The starting design, an antibody Fv, was modelled across a group of strands and an adjacent helix of its target, a DUF3052 domain-containing protein from Deinococcus.

Target: MHLKPELRIQVFGEPQPTPEEHITGNTTADPDAVVAHAHNQQELEALLPDLRGAIKKNTLIWLLYPKGNKAFHRDTIHTFMRTQGLQGTSMISVDKIWSAMRFKMLD

Starting design: VH: EVQLVESGGGLVQPGGSLRLSCAASGFTVSNYHMHWVRQAPGKGLEWVGWIDTEYDTINYADSVKGRFTISADTSKNTAYLQMNSLRAEDTAVYYCARGIGPGDDTDSLDNYFDYWGQGTLVTVSS VL: DIQMTQSPSSLSASVGDRVTITCRASQDVSSYLAWYQQKPGKAPKLLIYSADSLESGVPSRFSGSGSGTDFTLTISSLQPEDFATYYCQQDYDQPLTFGQGTKVEIK

All structures and binding outcomes were computed, not measured. Numbering is sequential along each chain; binder residues carry VH or VL, and unprefixed residues belong to the target. CDR-H2 lay over the strands, and CDR-H3 reached between them and the helix. CDR-L1 faced helical Arg74 and Asp75, while CDR-L3 spanned Arg74, Lys67, Ile92 and Ser93.

VH p.Pro102Leu replaced a CDR-H3 proline that grazed Thr89. Neither this variant nor the starting design was predicted to be the better binder. The leucine found no lasting partner, suggesting a peripheral position, and was not kept.

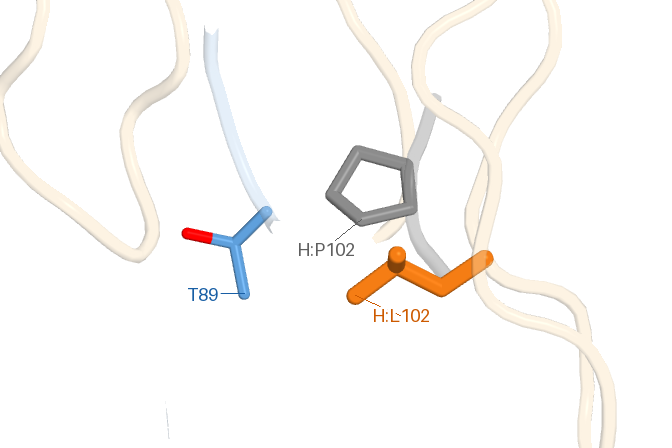
VH p.Pro102Leu near Thr89, with the old side chain gray, the new one orange and target residues blue. Dashes in these pictures mark polar contacts in a single prediction; the text goes by what most predictions agree on, which may be fewer bonds.

VH p.Leu109Tyr + VL p.Tyr32Phe changed a leucine nestled against His78, Gly88 through Met91 and Met101, and a tyrosine that lay against Arg74 and hydrogen-bonded to Asp75. Predicted recognition was poorer than in the starting design. The variant could not be placed reliably; crowding at VH 109 or the missing hydroxyl at VL 32 may have contributed.

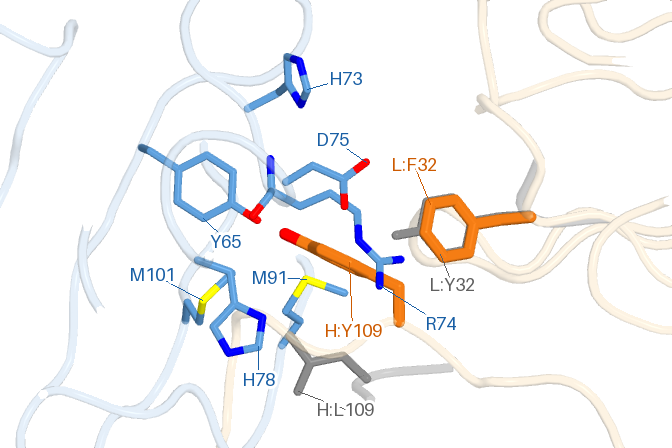
VH p.Leu109Tyr + VL p.Tyr32Phe, overlaid on the earlier pose, near Arg74, Asp75, His78 and Met101.

VL p.Ser30Arg replaced a CDR-L1 serine that only brushed Asp75. With this edit, the Fv was predicted to bind better. The arginine rested against His73 and formed a salt bridge with Asp75, probably helped by both its reach and its charge. This became the best design so far.

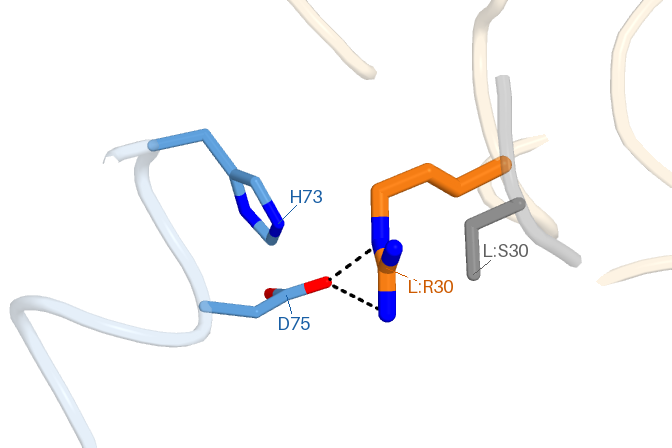
VL p.Ser30Arg beside His73 and Asp75.

VH p.Leu109Lys + VL p.Asp28Trp altered the leucine between helix and strands and an aspartate marginally touching Lys70. The modelled complex weakened. The tryptophan met Lys70 and His73, but the lysine held no stable contact, and VL Arg30 left His73. A charge plausibly suited the leucine's largely nonpolar site poorly, although the edits were not separated.

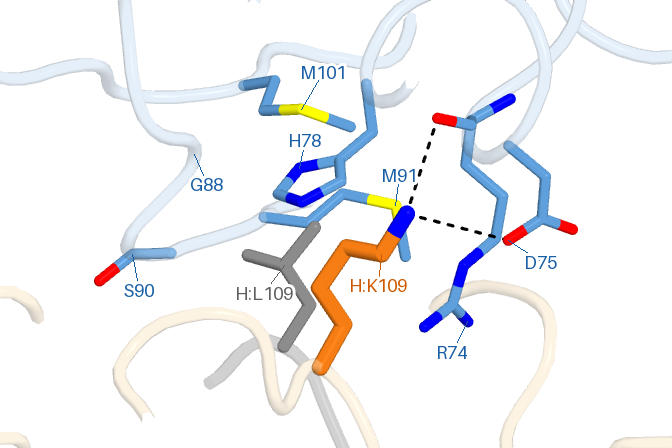
VH p.Leu109Lys near His78, Met91 and Met101.

VH p.Gly103Thr added a side chain at a CDR-H3 position with no persistent contact. Predicted binding held about level. The threonine only skimmed Lys104, apparently too little to matter, and was not retained.

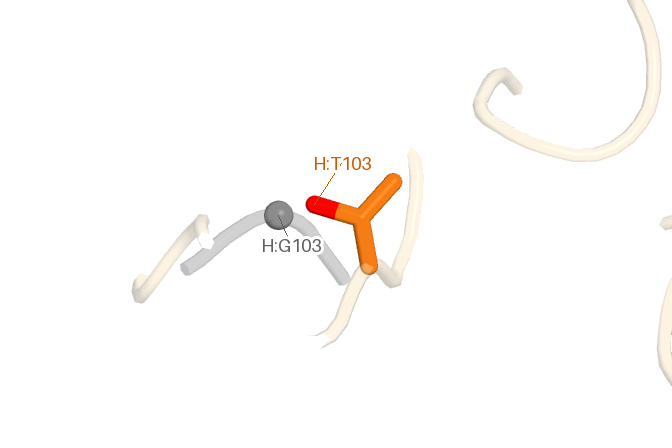
VH p.Gly103Thr, with no target residue near enough to be drawn.

VH p.Asp110Ala + VL p.Tyr92His changed an aspartate that grazed Arg74 and a tyrosine that lay against it with a backbone hydrogen bond. The predicted change in binding was a decrease. No dependable pose emerged. Removing a nearby negative charge and shrinking the ring could each have loosened the hold on Arg74.

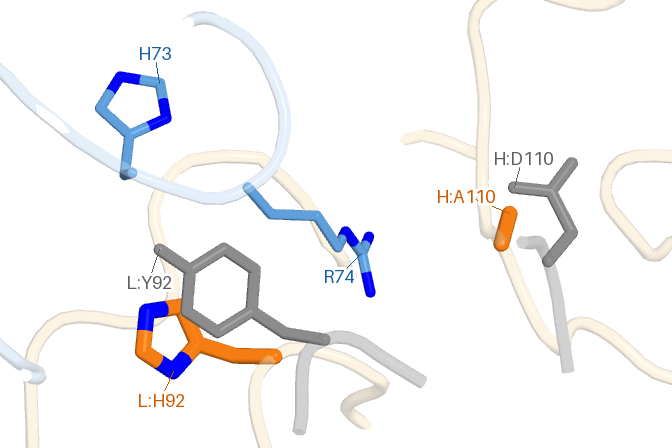
VH p.Asp110Ala + VL p.Tyr92His near His73 and Arg74.

VL p.Gln94Met replaced a CDR-L3 glutamine resting on Ile92 and Ser93. Against the best design so far, the variant was predicted to be much the better binder. Methionine kept both contacts and gained a backbone hydrogen bond to Lys67, although VH Asp52 lost its bond to Ser90. A flexible, nonpolar side chain probably suited Ile92 better than an amide. The edit was carried forward.

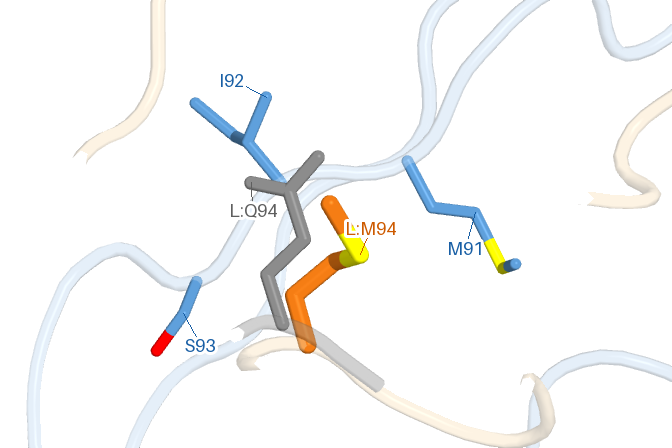
VL p.Gln94Met beside Met91, Ile92 and Ser93.

VL p.Tyr32Arg replaced the ring lying against Arg74 and hydrogen-bonded to Asp75. Predicted recognition was far poorer than in the best design so far. The arginine formed a salt bridge with Asp75 but brought positive charge close to Arg74, and VH Leu109 lost Met91. Repulsion and loss of the ring may have outweighed that bridge and new VH hydrogen bonds to the strands.

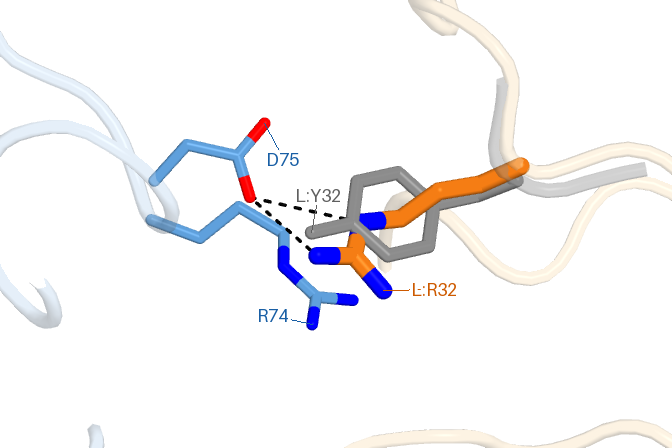
VL p.Tyr32Arg beside Arg74 and Asp75.

VH p.Tyr55His + VL p.Arg30Gly changed a CDR-H2 tyrosine touching Thr89 and Arg102, and the arginine paired with Asp75. With both edits, the Fv was expected to bind worse. Histidine preserved the tyrosine's contacts, including a backbone hydrogen bond to Arg102, whereas glycine lost His73 and Asp75. The glycine was thus the likelier cause, consistent with the earlier gain from arginine.

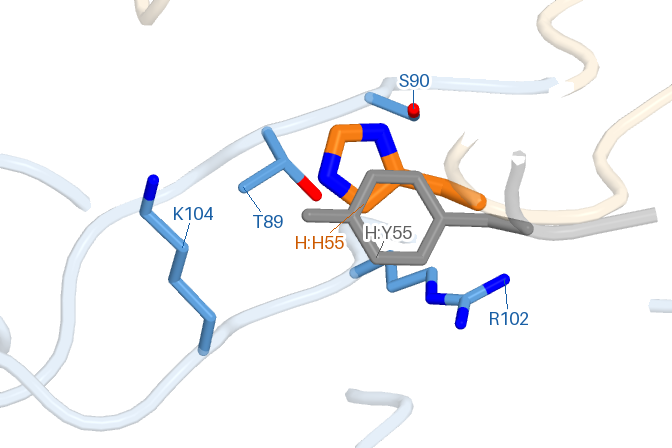
VH p.Tyr55His near Thr89, Arg102 and Lys104.

VH p.Ser108Leu replaced a CDR-H3 serine that had no regular partner. The modelled complex stayed about as strong as before. Leucine settled against Gln87 and Thr89, but these polar neighbours perhaps offered little hydrophobic reward. It was not kept.

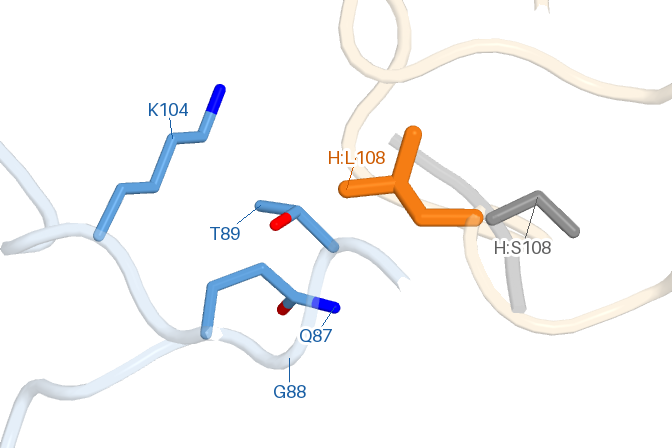
VH p.Ser108Leu near Gln87 and Thr89.

VL p.Pro95Asp replaced a CDR-L3 proline in faint contact with Ser93. Predicted binding worsened sharply. Aspartate gained a salt bridge with Lys67 and a hydrogen bond to Ser93, but VL Met94 lost its backbone bond to Lys67, and VH Leu109 lost Gly88 and Ser90. The proline may have held the loop in a shape that supported those contacts.

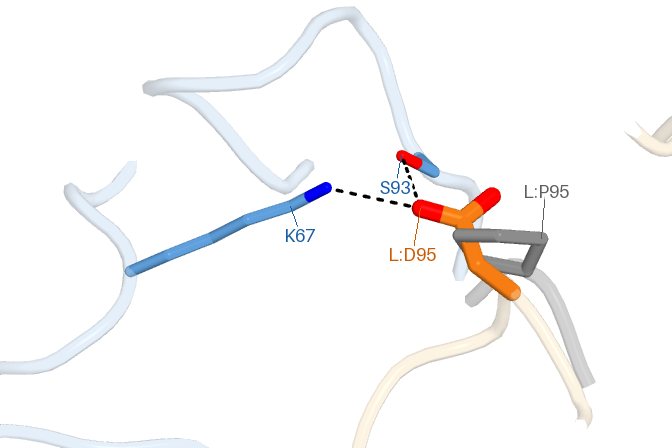
VL p.Pro95Asp beside Lys67 and Ser93.

VL p.Tyr92Val removed the CDR-L3 ring lying against Arg74. The computed effect on binding was a large decrease. The backbone hydrogen bond survived, but the side-chain contact disappeared, and VL Arg30 now sat near the like-charged Arg74. Valine was probably too short to replace the broad aromatic face.

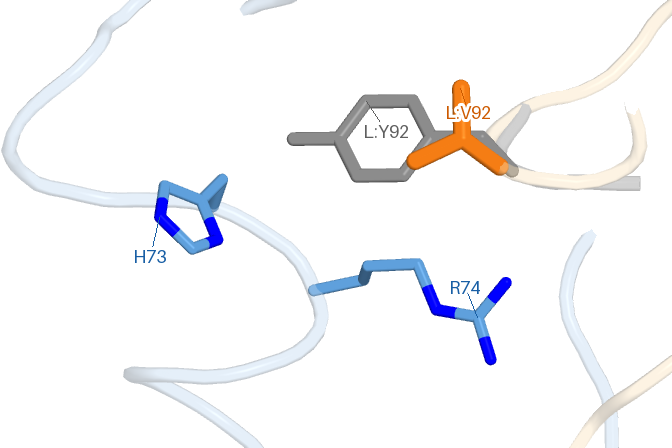
VL p.Tyr92Val near His73 and Arg74.

VH p.Trp50Ser replaced a tryptophan at the base of CDR-H2, by then resting on Ser90. Of the two, the best design so far was the better predicted binder. Serine made no lasting contact and likely left a gap over the strand.

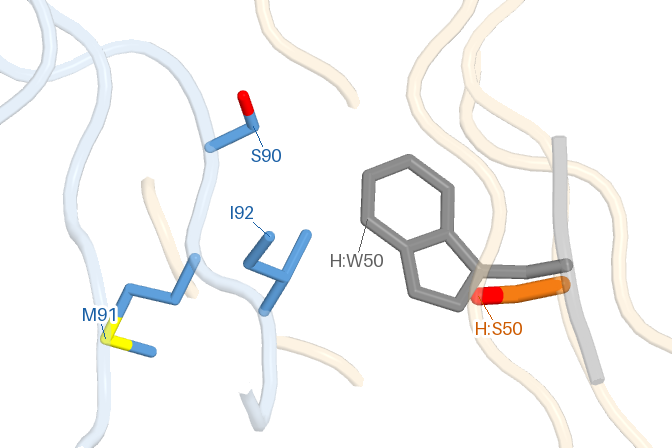
VH p.Trp50Ser near Ser90, Met91 and Ile92.

VL p.Tyr32Phe + VL p.Tyr92Arg changed both tyrosines touching Arg74. Modelled recognition was far poorer. Phenylalanine stayed in place without the hydrogen bond to Asp75, the new arginine engaged His73 instead of Arg74, and VL Asp93 lost its salt bridge with Lys67. Either edit could have contributed by weakening the grip on the helix.

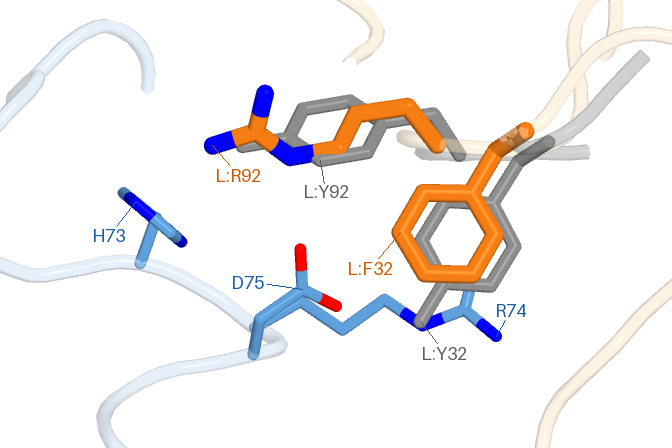
VL p.Tyr32Phe + VL p.Tyr92Arg near His73, Arg74 and Asp75.

VH p.Asn59Leu replaced a CDR-H2 asparagine that touched Ile92 and hydrogen-bonded to the Ser93 backbone. With this edit, the Fv was predicted to bind worse. Leucine merely brushed Ser93, suggesting that the strand's backbone called for a polar partner here.

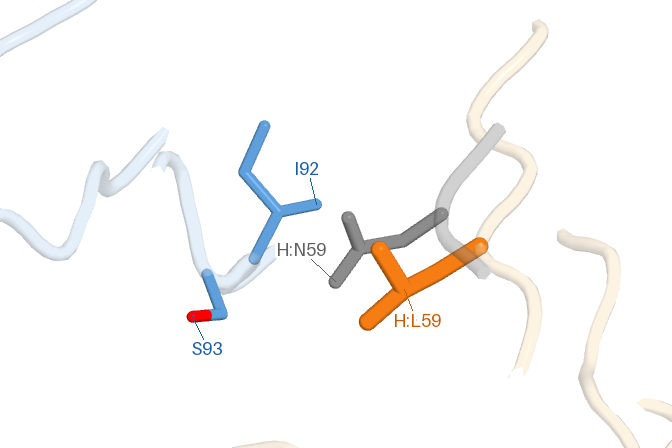
VH p.Asn59Leu near Ile92 and Ser93.

VH p.Leu109Val shortened the side chain wedged between His78 and the strands. The edit weakened the modelled complex. Valine kept Gly88 through Ser90 and Met101 but no longer reached His78 or Met91, so nonpolar character alone seemed insufficient without leucine's length.

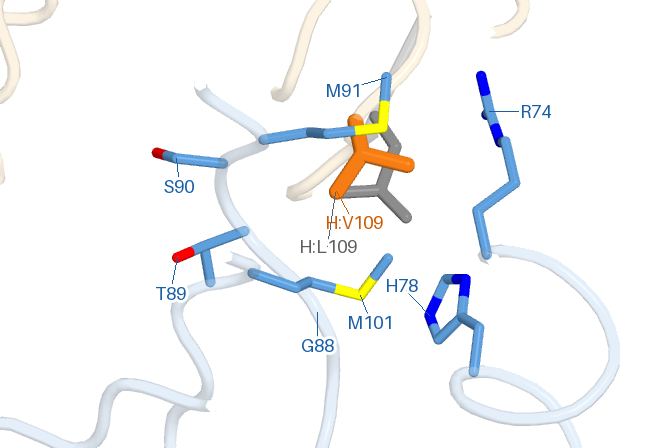
VH p.Leu109Val among His78, Thr89, Met91 and Met101.

VL p.Tyr32Trp + VL p.Tyr92Glu changed the two rings against Arg74, the first also bonded to Asp75. Predicted binding worsened greatly. Tryptophan reproduced the tyrosine's contacts, while glutamate touched Arg74 but lost the backbone hydrogen bond and lay near the like-charged Asp75. Glutamate was the likelier liability, though neither edit was tried alone.

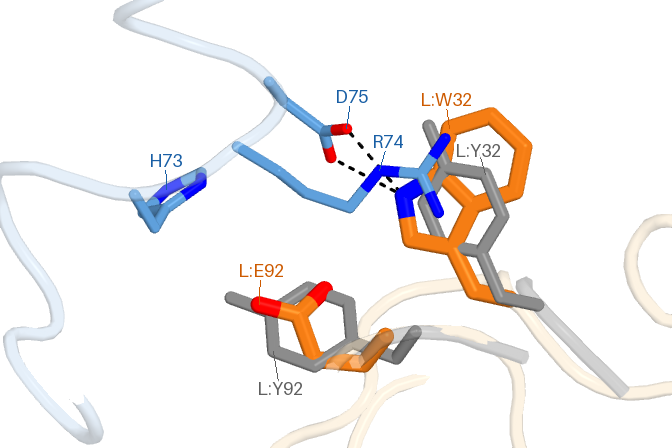
VL p.Tyr32Trp + VL p.Tyr92Glu near His73, Arg74 and Asp75.

VH p.Thr57Val + VH p.Asp105Pro changed a CDR-H2 threonine touching Trp62 and a CDR-H3 aspartate with no persistent contact. The predicted change in binding was an increase. Valine touched both Trp62 and Ser90, while proline stayed off the target; VH Tyr55 also reached Lys104, and VH Asp107 gained a backbone hydrogen bond to Gln87. Better nonpolar contact or a stiffer loop could explain the gain, and both edits were kept.

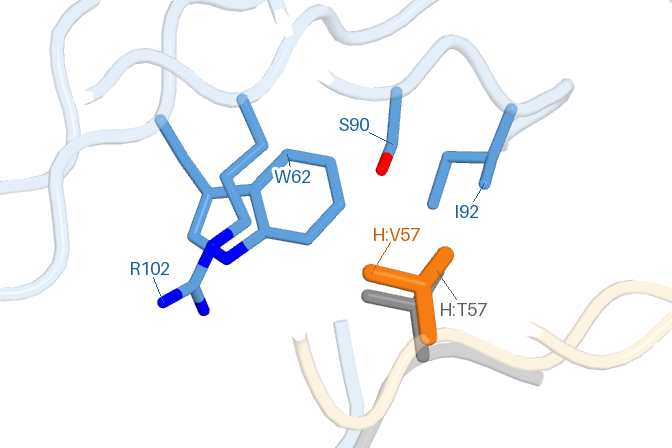
VH p.Thr57Val near Trp62, Ser90, Ile92 and Arg102.

The best design overall was VH p.Thr57Val + VH p.Asp105Pro + VL p.Ser30Arg + VL p.Gln94Met. It was predicted to bind far better than the starting design, with a confidently modelled interface.

Final design: VH: EVQLVESGGGLVQPGGSLRLSCAASGFTVSNYHMHWVRQAPGKGLEWVGWIDTEYDVINYADSVKGRFTISADTSKNTAYLQMNSLRAEDTAVYYCARGIGPGDPTDSLDNYFDYWGQGTLVTVSS VL: DIQMTQSPSSLSASVGDRVTITCRASQDVRSYLAWYQQKPGKAPKLLIYSADSLESGVPSRFSGSGSGTDFTLTISSLQPEDFATYYCQQDYDMPLTFGQGTKVEIK

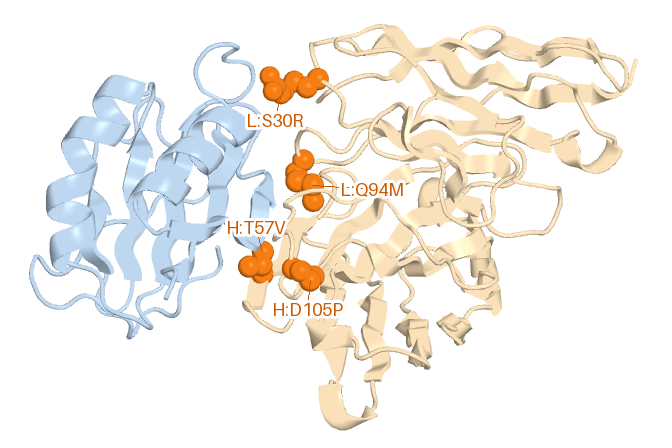
The final complex, with the target pale blue, the binder pale orange and side chains differing from the start as orange spheres.

At the helix, the predictions favored tyrosines at VL 32 and VL 92 against Arg74, and arginine at VL 30 to pair with Asp75. Between helix and strands, they favored leucine at VH 109. Over the strands, they favored a bulky ring at VH 50, a hydrogen-bonding amide at VH 59 and methionine at VL 94, with proline beside it at VL 95. Valine at VH 57 and proline at VH 105 were supported only as a pair. Binder aspartates met Lys67, Arg74 and Lys96 in the final model.

Added bulk at VH 102, VH 103 or VH 108 brought no predicted benefit. The predictions argued against shortening the side chains at VH 50, VH 109 or VL 92, placing like charges beside Arg74 or Asp75, and trading an established ring or loop proline for a new salt bridge.